User: What surface does this 94-residue minibinder cover? The target is a MalT-like TPR region domain-containing protein from Pseudoalteromonas, possibly just one domain of it.

Target sequence: MKYLIYLIGLLLFNNGSTYATEKHDLTFSSESERIKYLALNYPDQALNYFKENQKKLLEQNSEQTVSIYSSVLAAASSVGDIKLVEDIAKLLSDPRLVPYSRHFRFTIVNVIGVSYRFNGQFDDAVITYKCALKHARNNVEKMTSKVNLSIAYRMNKQPAISFQILQSIDEAILSGRRKAGLLVVTGNTAIVLDKPKEAISYFIAARQHYLKDLHHRNAARVTVNLLGAALIARRAEVYEKYRKKLTSAYEAYLPKSDQLYLQWLDLMHDSVKSNVVADKTLEYTKTHVVRLLKEGYTEPVRKLLQSLNAEFLMPEMHKKSLMNMALHSGLAKPWCQDL

Starting binder: MSLRKNSRRSNDDFIYSPDDDNPLFDLLDQLDDPEELLELLIEELIELIESGDDSPETRKKKIQTIIEIIIVIFQIIGVTFKIQETVKERKKKQ

Predicted starting complex, target first:
């Protein structure tokens, strides 16, 4: 067994990391395809590529210019560059470009909605996602808008509306990653609705769909959601079962934010079993809670601390509010009219 | 060097991609840093093999875990070959 594993490792690495080589050798049919790929998968690289190649990329016709800007908009949103999001949205709103946006309308509006949500402007996100839903051209765009709208409503303290929207989605048209993603969002809303046992079921189903399609990072990420739900529900046997499935390899594979939250969950697991917040757990929570809230774990952290009579550890949420920059309202308005 | 997707701020991030029907992008999205995962799985497999737990119950669970890791390794290798085939086919069409 040991020698077989070393042999497999040698075979994979001696062939020059065949996957990485082929990924670097990707041949794109156009600059629009290249920057779109980068924006979806490597947004920092997309922004650097745009910055270094701006003249070349924008020598194209107006439709290609809209395509390039739409990709840059998505990349800027993904990295949280609020100024660039606003700048690109304004460039796209040029009356000379807007007529060429018909094909890209959904992407532009949806990305602006995501930017509002990431910046904590949930009312603006709701308005923007409603626009995206109104102009959805097909079932995938309609589903995407509904899911994103439900997230905005949940974060805007309206989880009942969020859940109704999620239940209105026709699951029969969904497969693989999209169905798993819907189940993740539904589970997160169930947590806010004080339904942690239902959230466990949603997260288990999502994990199964991700694994079937070999989305291992997403399967590991939703397992972390599942562990949080198991602690809130006082289901220690569920926690222990699925914690084992996050082996050392999968834990290291998780994004750093998920690793930080998982470390906190392991400490809270001990506290839930003993019904006492140990000093070690208290100190870790005081050190890291602000970051956990910034990374998007506010509601499971709050629910779990409440369940242990430890909500006093939640920081006051000022306008940390002190956002360095707010996005102007109505950035998506040019695309929310008839085109 | 590993080409790593940026993680979003929360596990809630659901952003529609207009190219979801592109076969190459679908294969690349399916495997998120597979060389990193393979390396990590191989390291874990070695650690499991070298650990010295003699309990019959623990040994059974260890063997089950080893088998599961090996299955995942072969599944990832399979998708890596599909990516190579897809890249070759796109190069022919150009």
């Amino acid at each position: 067994m040991k020698y077989l594993i070393y042999l497999i490792g040698l075979l994979l690495f001696n062939n020059g990391s065949t996957y990485a080589t082929e990924k670097h050798d990707l041949t794109f049919s156009s600059e629009s395809e290249r920057i779109k790929y980068l924006a979806l998968n490597y947004p920092d690289q997309a922004l650097n590529y745009f910055k270094e190649n701006q003249k070349k990329l924008l020598e194209q016709n107006s439709e290609q210019t809209v395509s390039i800007y739409s990709s840059v908009l998505a990349a800027a949103s993904s990295v949280g560059d609020i100024k660039l999001v606003e700048d690109i949205a304004k460039l796209l709103s040029d009356p000379r470009l807007v007529p060429y946006s018909r094909h890209f309308r959904f992407t532009i509006v949806n990305v602006i909605g995501v930017s509002y949500r990431f910046n904590g402007q949930f009312d603006d996100a709701v308005i923007t996602y409603k626009c995206a839903l109104k102009h959805a051209r097909n079932n995938v765009e309609k589903m995407t808008s509904k899911v994103n709208l439900s997230i905005a409503y949940r974060m805007n303290k309206q989880p009942a509306i969020s859940f109704q929207i999620l239940q209105s989605i026709d699951e029969a048209i969904l497969s693989g990653r999209r169905k798993a993603g819907l189940l993740v969002v539904t589970g997160n809303t169930a947590i806010v609705l004080d339904k942690p046992k239902e959230a466990i079921s949603y997260f288990i189903a999502a994990r199964q769909h991700y694994l079937k399609d070999l989305h291992h990072r997403n399967a590991a990420r939703v397992t972390v959601n599942l562990l949080g739900a198991a602690l809130i529900a006082r289901r220690a046997e569920v926690y222990e079962k699925y914690r084992k499935k996050l082996t050392s390899a999968y834990e290291a594979y998780l994004p750093k934010s998920d690793q930080l939250y998982l470390q906190w969950l392991d400490l809270m697991h001990d506290s839930v079993k003993s019904n006492v917040v140990a000093d070690k757990t208290l100190e870790y929570t005081k050190t890291h809670v602000v970051r956990l809230l910034k990374e998007g774990y506010t509601e499971p952290v709050r629910k779990l601390l409440q369940s242990l009579n430890a909500e006093f550890l939640m920081p006051e949420m000022h306008k940390k509010s002190l956002m360095n920059m707010a996005l102007h309202s109505g950035l998506a308005k040019p695309w929310c009219q008839d085109l | 060097m590993s080409l790593r997707k940026n993680s979003r701020r929360s596990n809630d991030d659901f952003i529609y991609s207009p190219d979801d029907d592109n076969p190459l992008f679908d294969l690349l999205d399916q495997l998120d840093d597979p060389e990193e995962l393979l390396e990590l799985l191989i390291e874990e497999l070695i650690e499991l093999i070298e650990s010295g737990d003699d309990s019959p119950e623990t040994r059974k669970k260890k063997i089950q875990t080893i088998i599961e890791i090996i299955i995942v390794i072969f599944q990832i290798i399979g998708v890596t070959f599909k990516i190579q085939e897809t890249v070759k086919e796109r190069k022919k069409k150009q």

Reply: It covers a broad, mostly helical surface. The binder's long opening loop runs past target residues such as Phe118, Arg154 and Arg178, while its first helix stretches from the target's Tyr37 to His216 and Tyr253. Every structure here, and every gain, loss or tie, is a computed estimate rather than a measurement.

User: The first step mutates the binder's loop: proline in place of Ser7, tryptophan in place of Tyr16 and tyrosine in place of Pro18. What happens?

Reply: The variant outperforms the starting design in silico and becomes the parent. Trp16 keeps the contact with the target's Thr144 and adds Arg178. Pro18 only grazed the target's Thr107, whereas Tyr18 rests against it and the target's Lys36, Leu40 and Ala74. Pro7 gives up serine's contact with the target's Pro255. The larger rings plausibly bury more surface, but no mutation is tested alone.

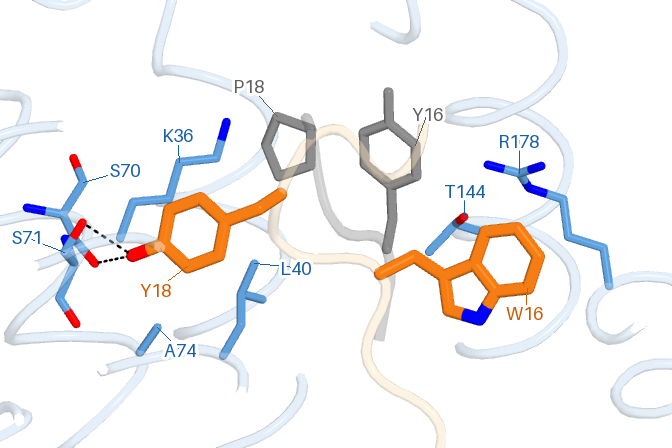
Tryptophan in place of Tyr16 and tyrosine in place of Pro18 near the target's Lys36, Leu40, Thr144 and Arg178, with old side chains gray, new ones orange and target residues blue. These views use one predicted model apiece and draw its polar contacts as dashes; the text goes by what most predictions agree on, which may be fewer bonds.

User: What about leucine in place of Arg8, glutamine in place of Trp16 and glutamine in place of Asp29?

Reply: This is predicted to bind worse than the parent. Gln16 hardly reaches the target, losing tryptophan's packing against Thr144 and Arg178. In the first helix, position 29 trades a salt bridge with the target's Arg177 for a hydrogen bond to its Asn41. A new backbone hydrogen bond from Leu8 to the target's Arg221 apparently cannot compensate.

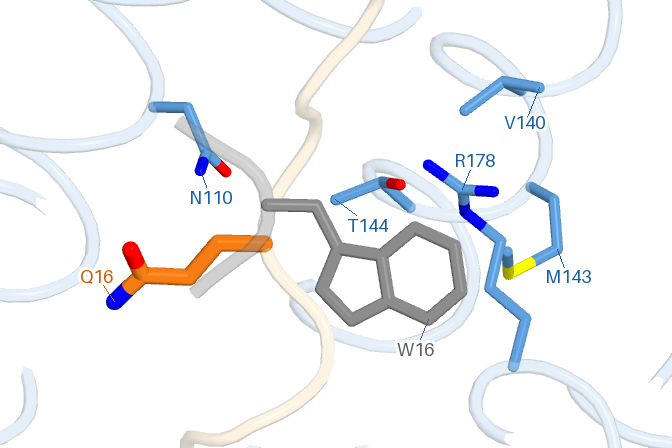
Glutamine in place of Trp16, near the target's Thr144 and Arg178.

User: And glutamine in place of Leu37, in the first helix?

Reply: The predicted effect is strongly negative, and no reliable pose emerges. Leucine nestles against the target's His216, Tyr250 and Tyr253. These rings probably favor a nonpolar partner over an amide that needs hydrogen bonds when buried.

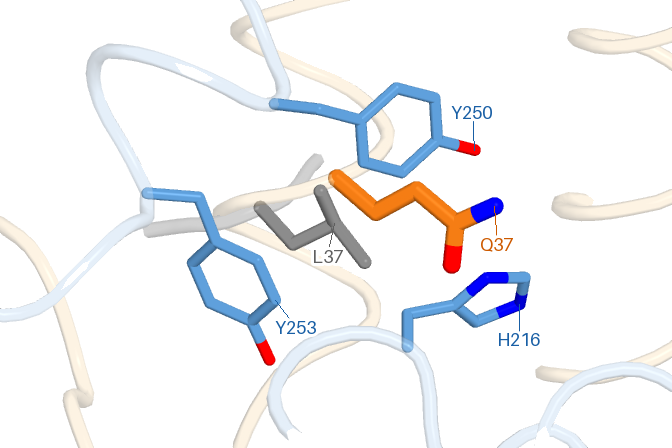
Glutamine in place of Leu37, overlaid on the parent's pose beside the target's His216, Tyr250 and Tyr253.

User: How does the loop take glutamine in place of Pro7, phenylalanine in place of Asp13 and phenylalanine in place of Asp19?

Reply: The combination underperforms in silico. Phe13 lies against the target's Val184, Tyr210 and Arg221, Phe19 meets its Lys36 and Leu40, and Gln7 makes little contact. Despite the added packing, two negative charges disappear, along with Asp13's salt bridge to the target's Arg117. That may matter on a surface so rich in arginine.

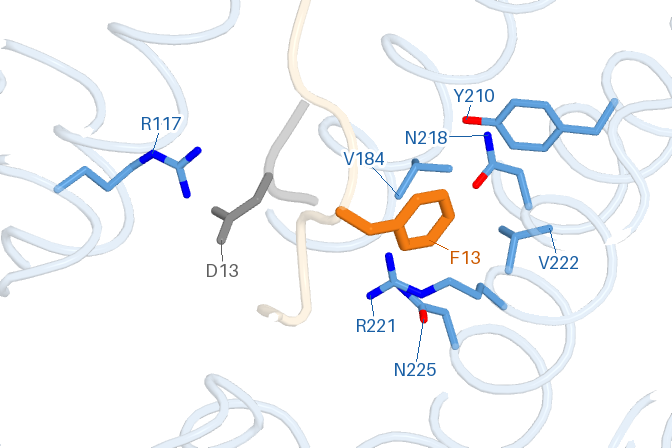
Phenylalanine in place of Asp13, among the target's Arg117, Val184, Tyr210 and Arg221.

User: Next are valine in place of Leu28 and isoleucine in place of Leu31, both in the first helix.

Reply: The pair is predicted to bind far worse, with no dependable placement. Leu28 sits against the target's Tyr19, Lys23, Leu26 and Tyr37, while Leu31 only brushes that Tyr19. Valine has less reach, and both replacements branch near the backbone, which helices tolerate less well. Either could contribute.

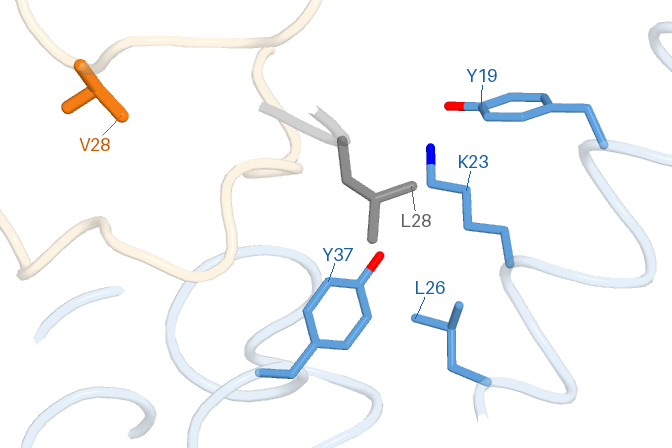
Valine in place of Leu28, overlaid on the parent's pose near the target's Tyr19, Leu26 and Tyr37.

User: What does glutamine in place of Asn11 do in the loop?

Reply: The predicted effect is neutral, so the parent stays. The longer amide loses a hydrogen bond to the target's Asn225. Salt bridges from the binder's Asp19 and Asp20 to the target's Lys36 and Arg178 appear and may offset it.

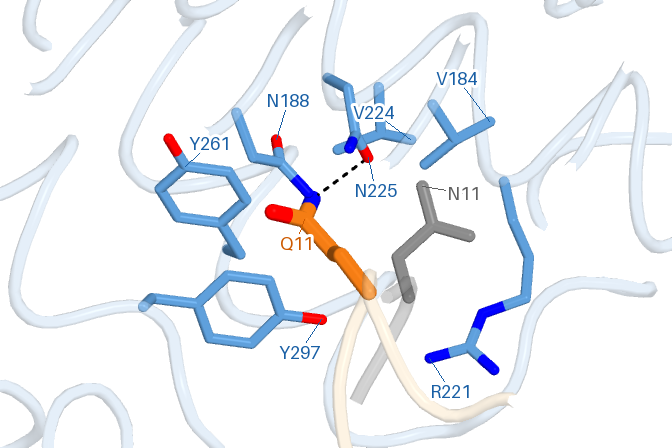
Glutamine in place of Asn11, near the target's Val184, Arg221 and Asn225.

User: And phenylalanine in place of Leu3, with tryptophan in place of Val87?

Reply: The variant matches the parent in silico and is not kept. Loop position 3 moves from the target's His24 and Tyr42 to its Gln45. In the second helix, Trp87 leans on the target's Glu22 and Leu26, which valine scarcely reached. Contacts fade elsewhere, so the extra bulk seems to bring no net benefit.

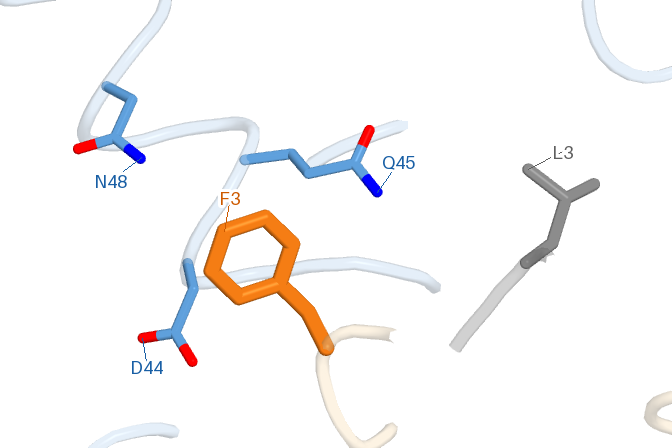
Phenylalanine in place of Leu3, with the parent overlaid on the new pose near the target's Asp44, Gln45 and Asn48.

User: What follows from histidine in place of Leu28 and aspartate in place of Glu44?

Reply: Predicted binding is much worse, and the pose is uncertain. Histidine brings polarity to leucine's largely nonpolar site by the target's Leu26 and Tyr37. Farther along the helix, aspartate may be too short for glutamate's hydrogen bond to the target's Thr247. Both variants replacing Leu28 fare badly, though each carries another mutation.

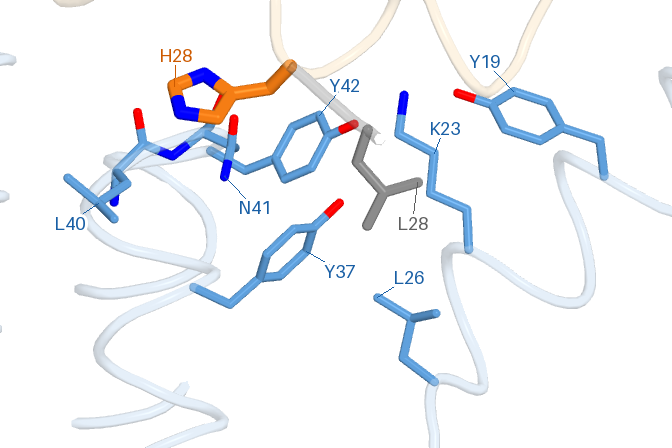
Histidine in place of Leu28, overlaid on the parent's pose near the target's Lys23, Leu26 and Tyr37.

User: How about leucine in place of Ile15, in the loop?

Reply: It is predicted to bind about as well, leaving the parent unchanged. Isoleucine contacts the target's Val114 and Phe118, while leucine merely skims its Asn110. That packing therefore looks dispensable.

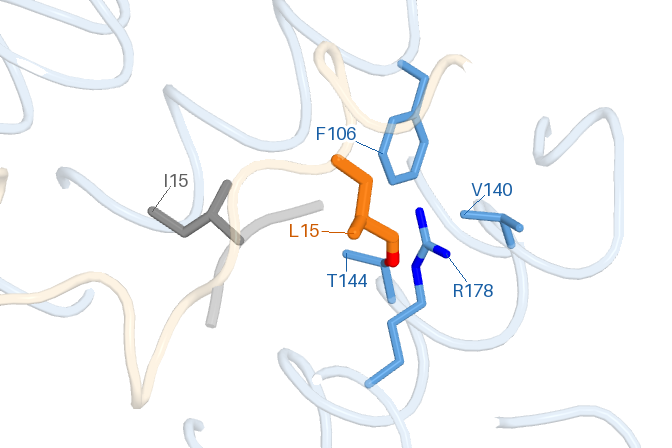
Leucine in place of Ile15, with the parent overlaid on the new pose near the target's Phe106, Val140 and Thr144.

User: Now take asparagine in place of Phe25, methionine in place of Leu41 and lysine in place of Glu44.

Reply: This step underperforms badly in silico, yielding no trustworthy pose. It removes a ring that lies against the target's Phe28, Glu33 and Tyr37, puts a more flexible chain by its Ala249 and Tyr250, and reverses the charge beside its Thr247. Losing the aromatic packing is a plausible cause, but these first-helix mutations cannot be separated.

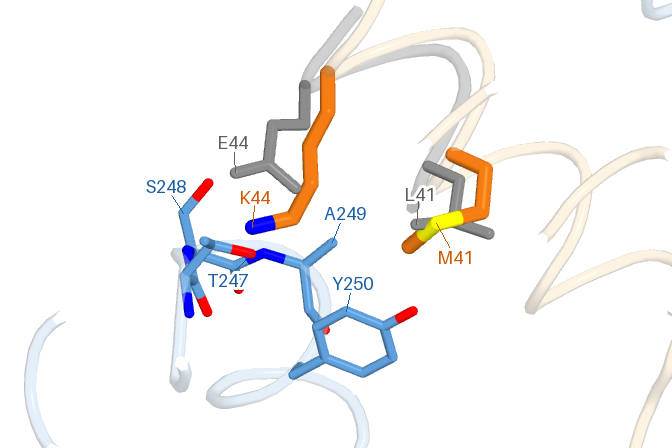
Lysine in place of Glu44 and methionine in place of Leu41, overlaid on the parent's pose near the target's Thr247, Ala249 and Tyr250.

User: What about phenylalanine in place of Tyr18 and asparagine in place of the binder's Leu40?

Reply: The predicted effect is sharply negative, without a convincing pose. Loop position 18 loses its hydroxyl near the target's Lys36, Ala74 and Thr107. Helix position 40 turns polar where leucine touches the target's Ala249, Ala252 and Tyr253. This step alone cannot say which matters.

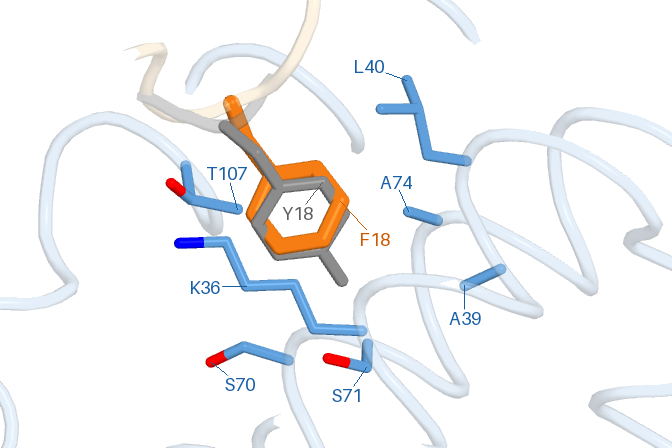
Phenylalanine in place of Tyr18, near the target's Lys36, Leu40, Ala74 and Thr107.

User: And asparagine in place of the binder's Leu40 by itself?

Reply: That outperforms the parent in silico and is carried forward. Asn40 still touches the target's Ala249 and Ala252, loses its Tyr253, and hydrogen bonds to the Ala249 backbone as the pose shifts. An amide seems to suit this accessible backbone. The comparison implicates Phe18 in the previous step, at least alongside Asn40, although Tyr18's contacts do not explain why its hydroxyl would matter.

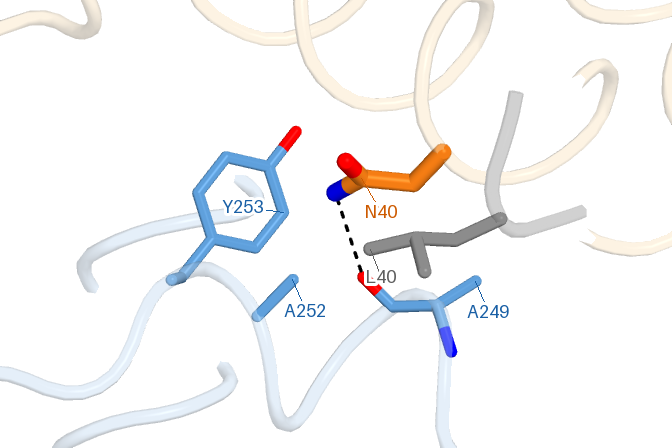
Asparagine in place of Leu40, beside the target's Ala249, Ala252 and Tyr253.

User: On this parent, what does phenylalanine in place of Asp13 do alone?

Reply: It is predicted to bind far worse. Aspartate has only glancing contacts here, while the ring again settles against the target's Val184, Tyr210 and Arg221, and the pose moves. Those contacts do not explain the drop; lost charge or a displaced loop might.

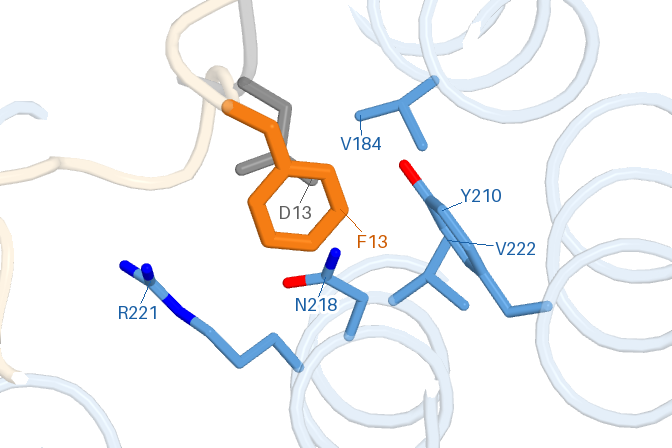
Phenylalanine in place of Asp13, against the target's Val184, Tyr210 and Arg221.

User: And phenylalanine in place of Asp33, in the first helix?

Reply: The variant falls far below the parent in silico. Aspartate accepts hydrogen bonds from the backbone of the target's His216 and Arg217. Phenylalanine packs against the target's His216, Tyr250 and Tyr253 but cannot make those bonds, which probably accounts for the loss. The neighboring binder Asp32 also loses its links to the target's Lys23 and Tyr37.

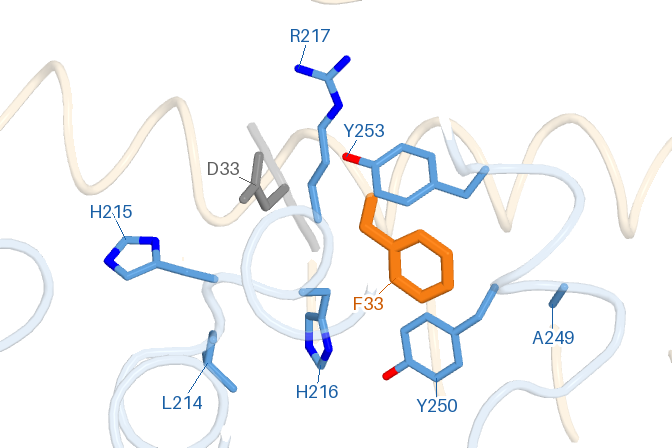
Phenylalanine in place of Asp33, near the target's His216, Arg217, Tyr250 and Tyr253.

User: What if glutamine in place of Asn11 accompanies phenylalanine in place of Asp13?

Reply: The predicted effect is again strongly negative. Gln11 keeps the contact with the target's Tyr297 and adds backbone hydrogen bonds to its Asn188 and Asn225, while Phe13 occupies the same site as before. Since Phe13 alone does similar damage, it is the likelier cause.

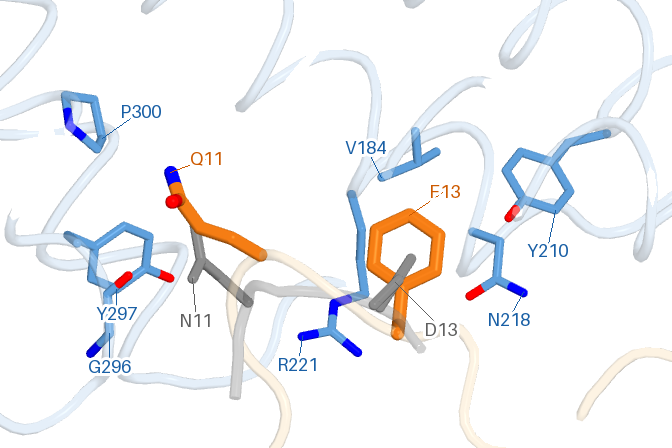
Glutamine in place of Asn11 and phenylalanine in place of Asp13, near the target's Val184, Tyr210, Arg221 and Tyr297.

User: How about phenylalanine in place of Asp13 with aspartate in place of Phe14?

Reply: This underperforms by a wide margin in silico, and no clear pose forms. The swap preserves the loop's net charge but removes the ring at 14 from the target's Val114, Arg117 and Phe118. Simply moving the charge next door does not appear to offset Phe13.

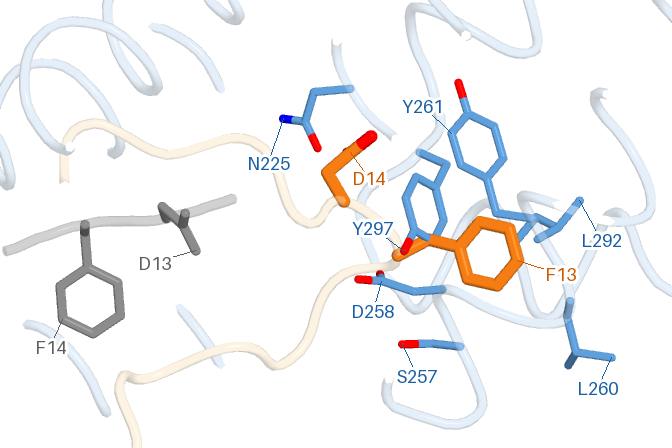
Phenylalanine in place of Asp13 and aspartate in place of Phe14, overlaid on the parent's pose near the target's Asn225, Tyr261 and Tyr297.

User: And aspartate in place of Phe14 with threonine in place of Pro34?

Reply: The pair is predicted to bind better, and both mutations are kept. Asp14 gives up the ring's packing and only lightly touches the target's Leu40 and Arg177. Thr34 sits more loosely than proline against the target's Leu214 and His216. These contacts do not explain the gain. Added negative charge or a more regular helix could help, but neither mutation is isolated.

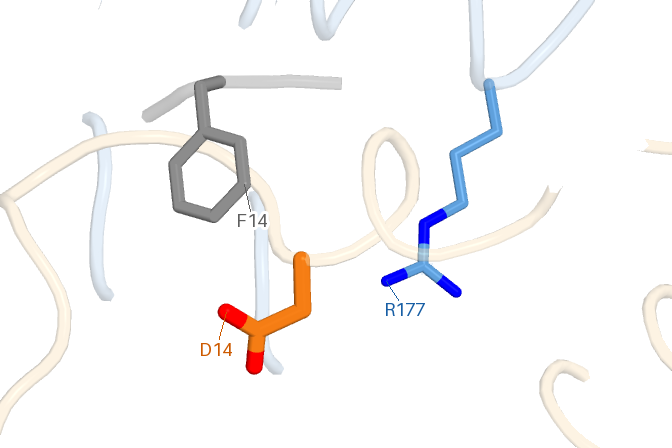
Aspartate in place of Phe14, with the parent overlaid on the new pose near the target's Arg177.

User: Which design comes out best overall?

Reply: That last one, which is predicted to bind far better than the start and has a confidently modelled interface. It carries Pro7, Asp14, Trp16, Tyr18, Thr34 and Asn40.

Final sequence: MSLRKNPRRSNDDDIWSYDDDNPLFDLLDQLDDTEELLENLIEELIELIESGDDSPETRKKKIQTIIEIIIVIFQIIGVTFKIQETVKERKKKQ

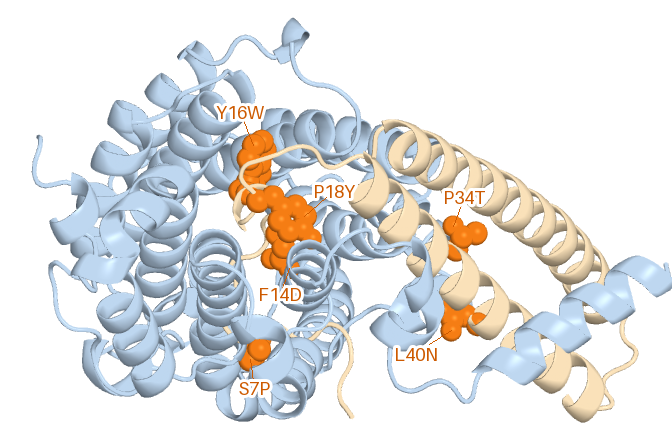
The final complex, with the target pale blue, the binder pale orange and side chains that differ from the start as orange spheres.

User: What does this target want from a binder?

Reply: The predictions favor an acidic loop with well-placed aromatic residues. In the final model, binder Asp12, Asp13, Asp19 and Asp21 pair with the target's Arg154, Arg177, Lys36 and Arg178, respectively. Binder Trp16 lies against the target's Thr144, Val147 and Leu182, and Tyr18 against its Leu40.

Along the first helix, they favor nonpolar Leu37 against the target's His216, Tyr250 and Tyr253. Binder Phe25 and Leu28 cover the target's Phe28 and Tyr37, though their support comes from combined mutations. Small polar side chains suit the target's backbone, with binder Asp33 bonding at His216 and Arg217, and binder Asn40 at Ala249.

They disfavor phenylalanine at binder positions 13 and 33, glutamine at 37 and probably removing Tyr18's hydroxyl. Extra packing is not enough to improve predicted binding here, particularly when it costs a charge or a hydrogen bond.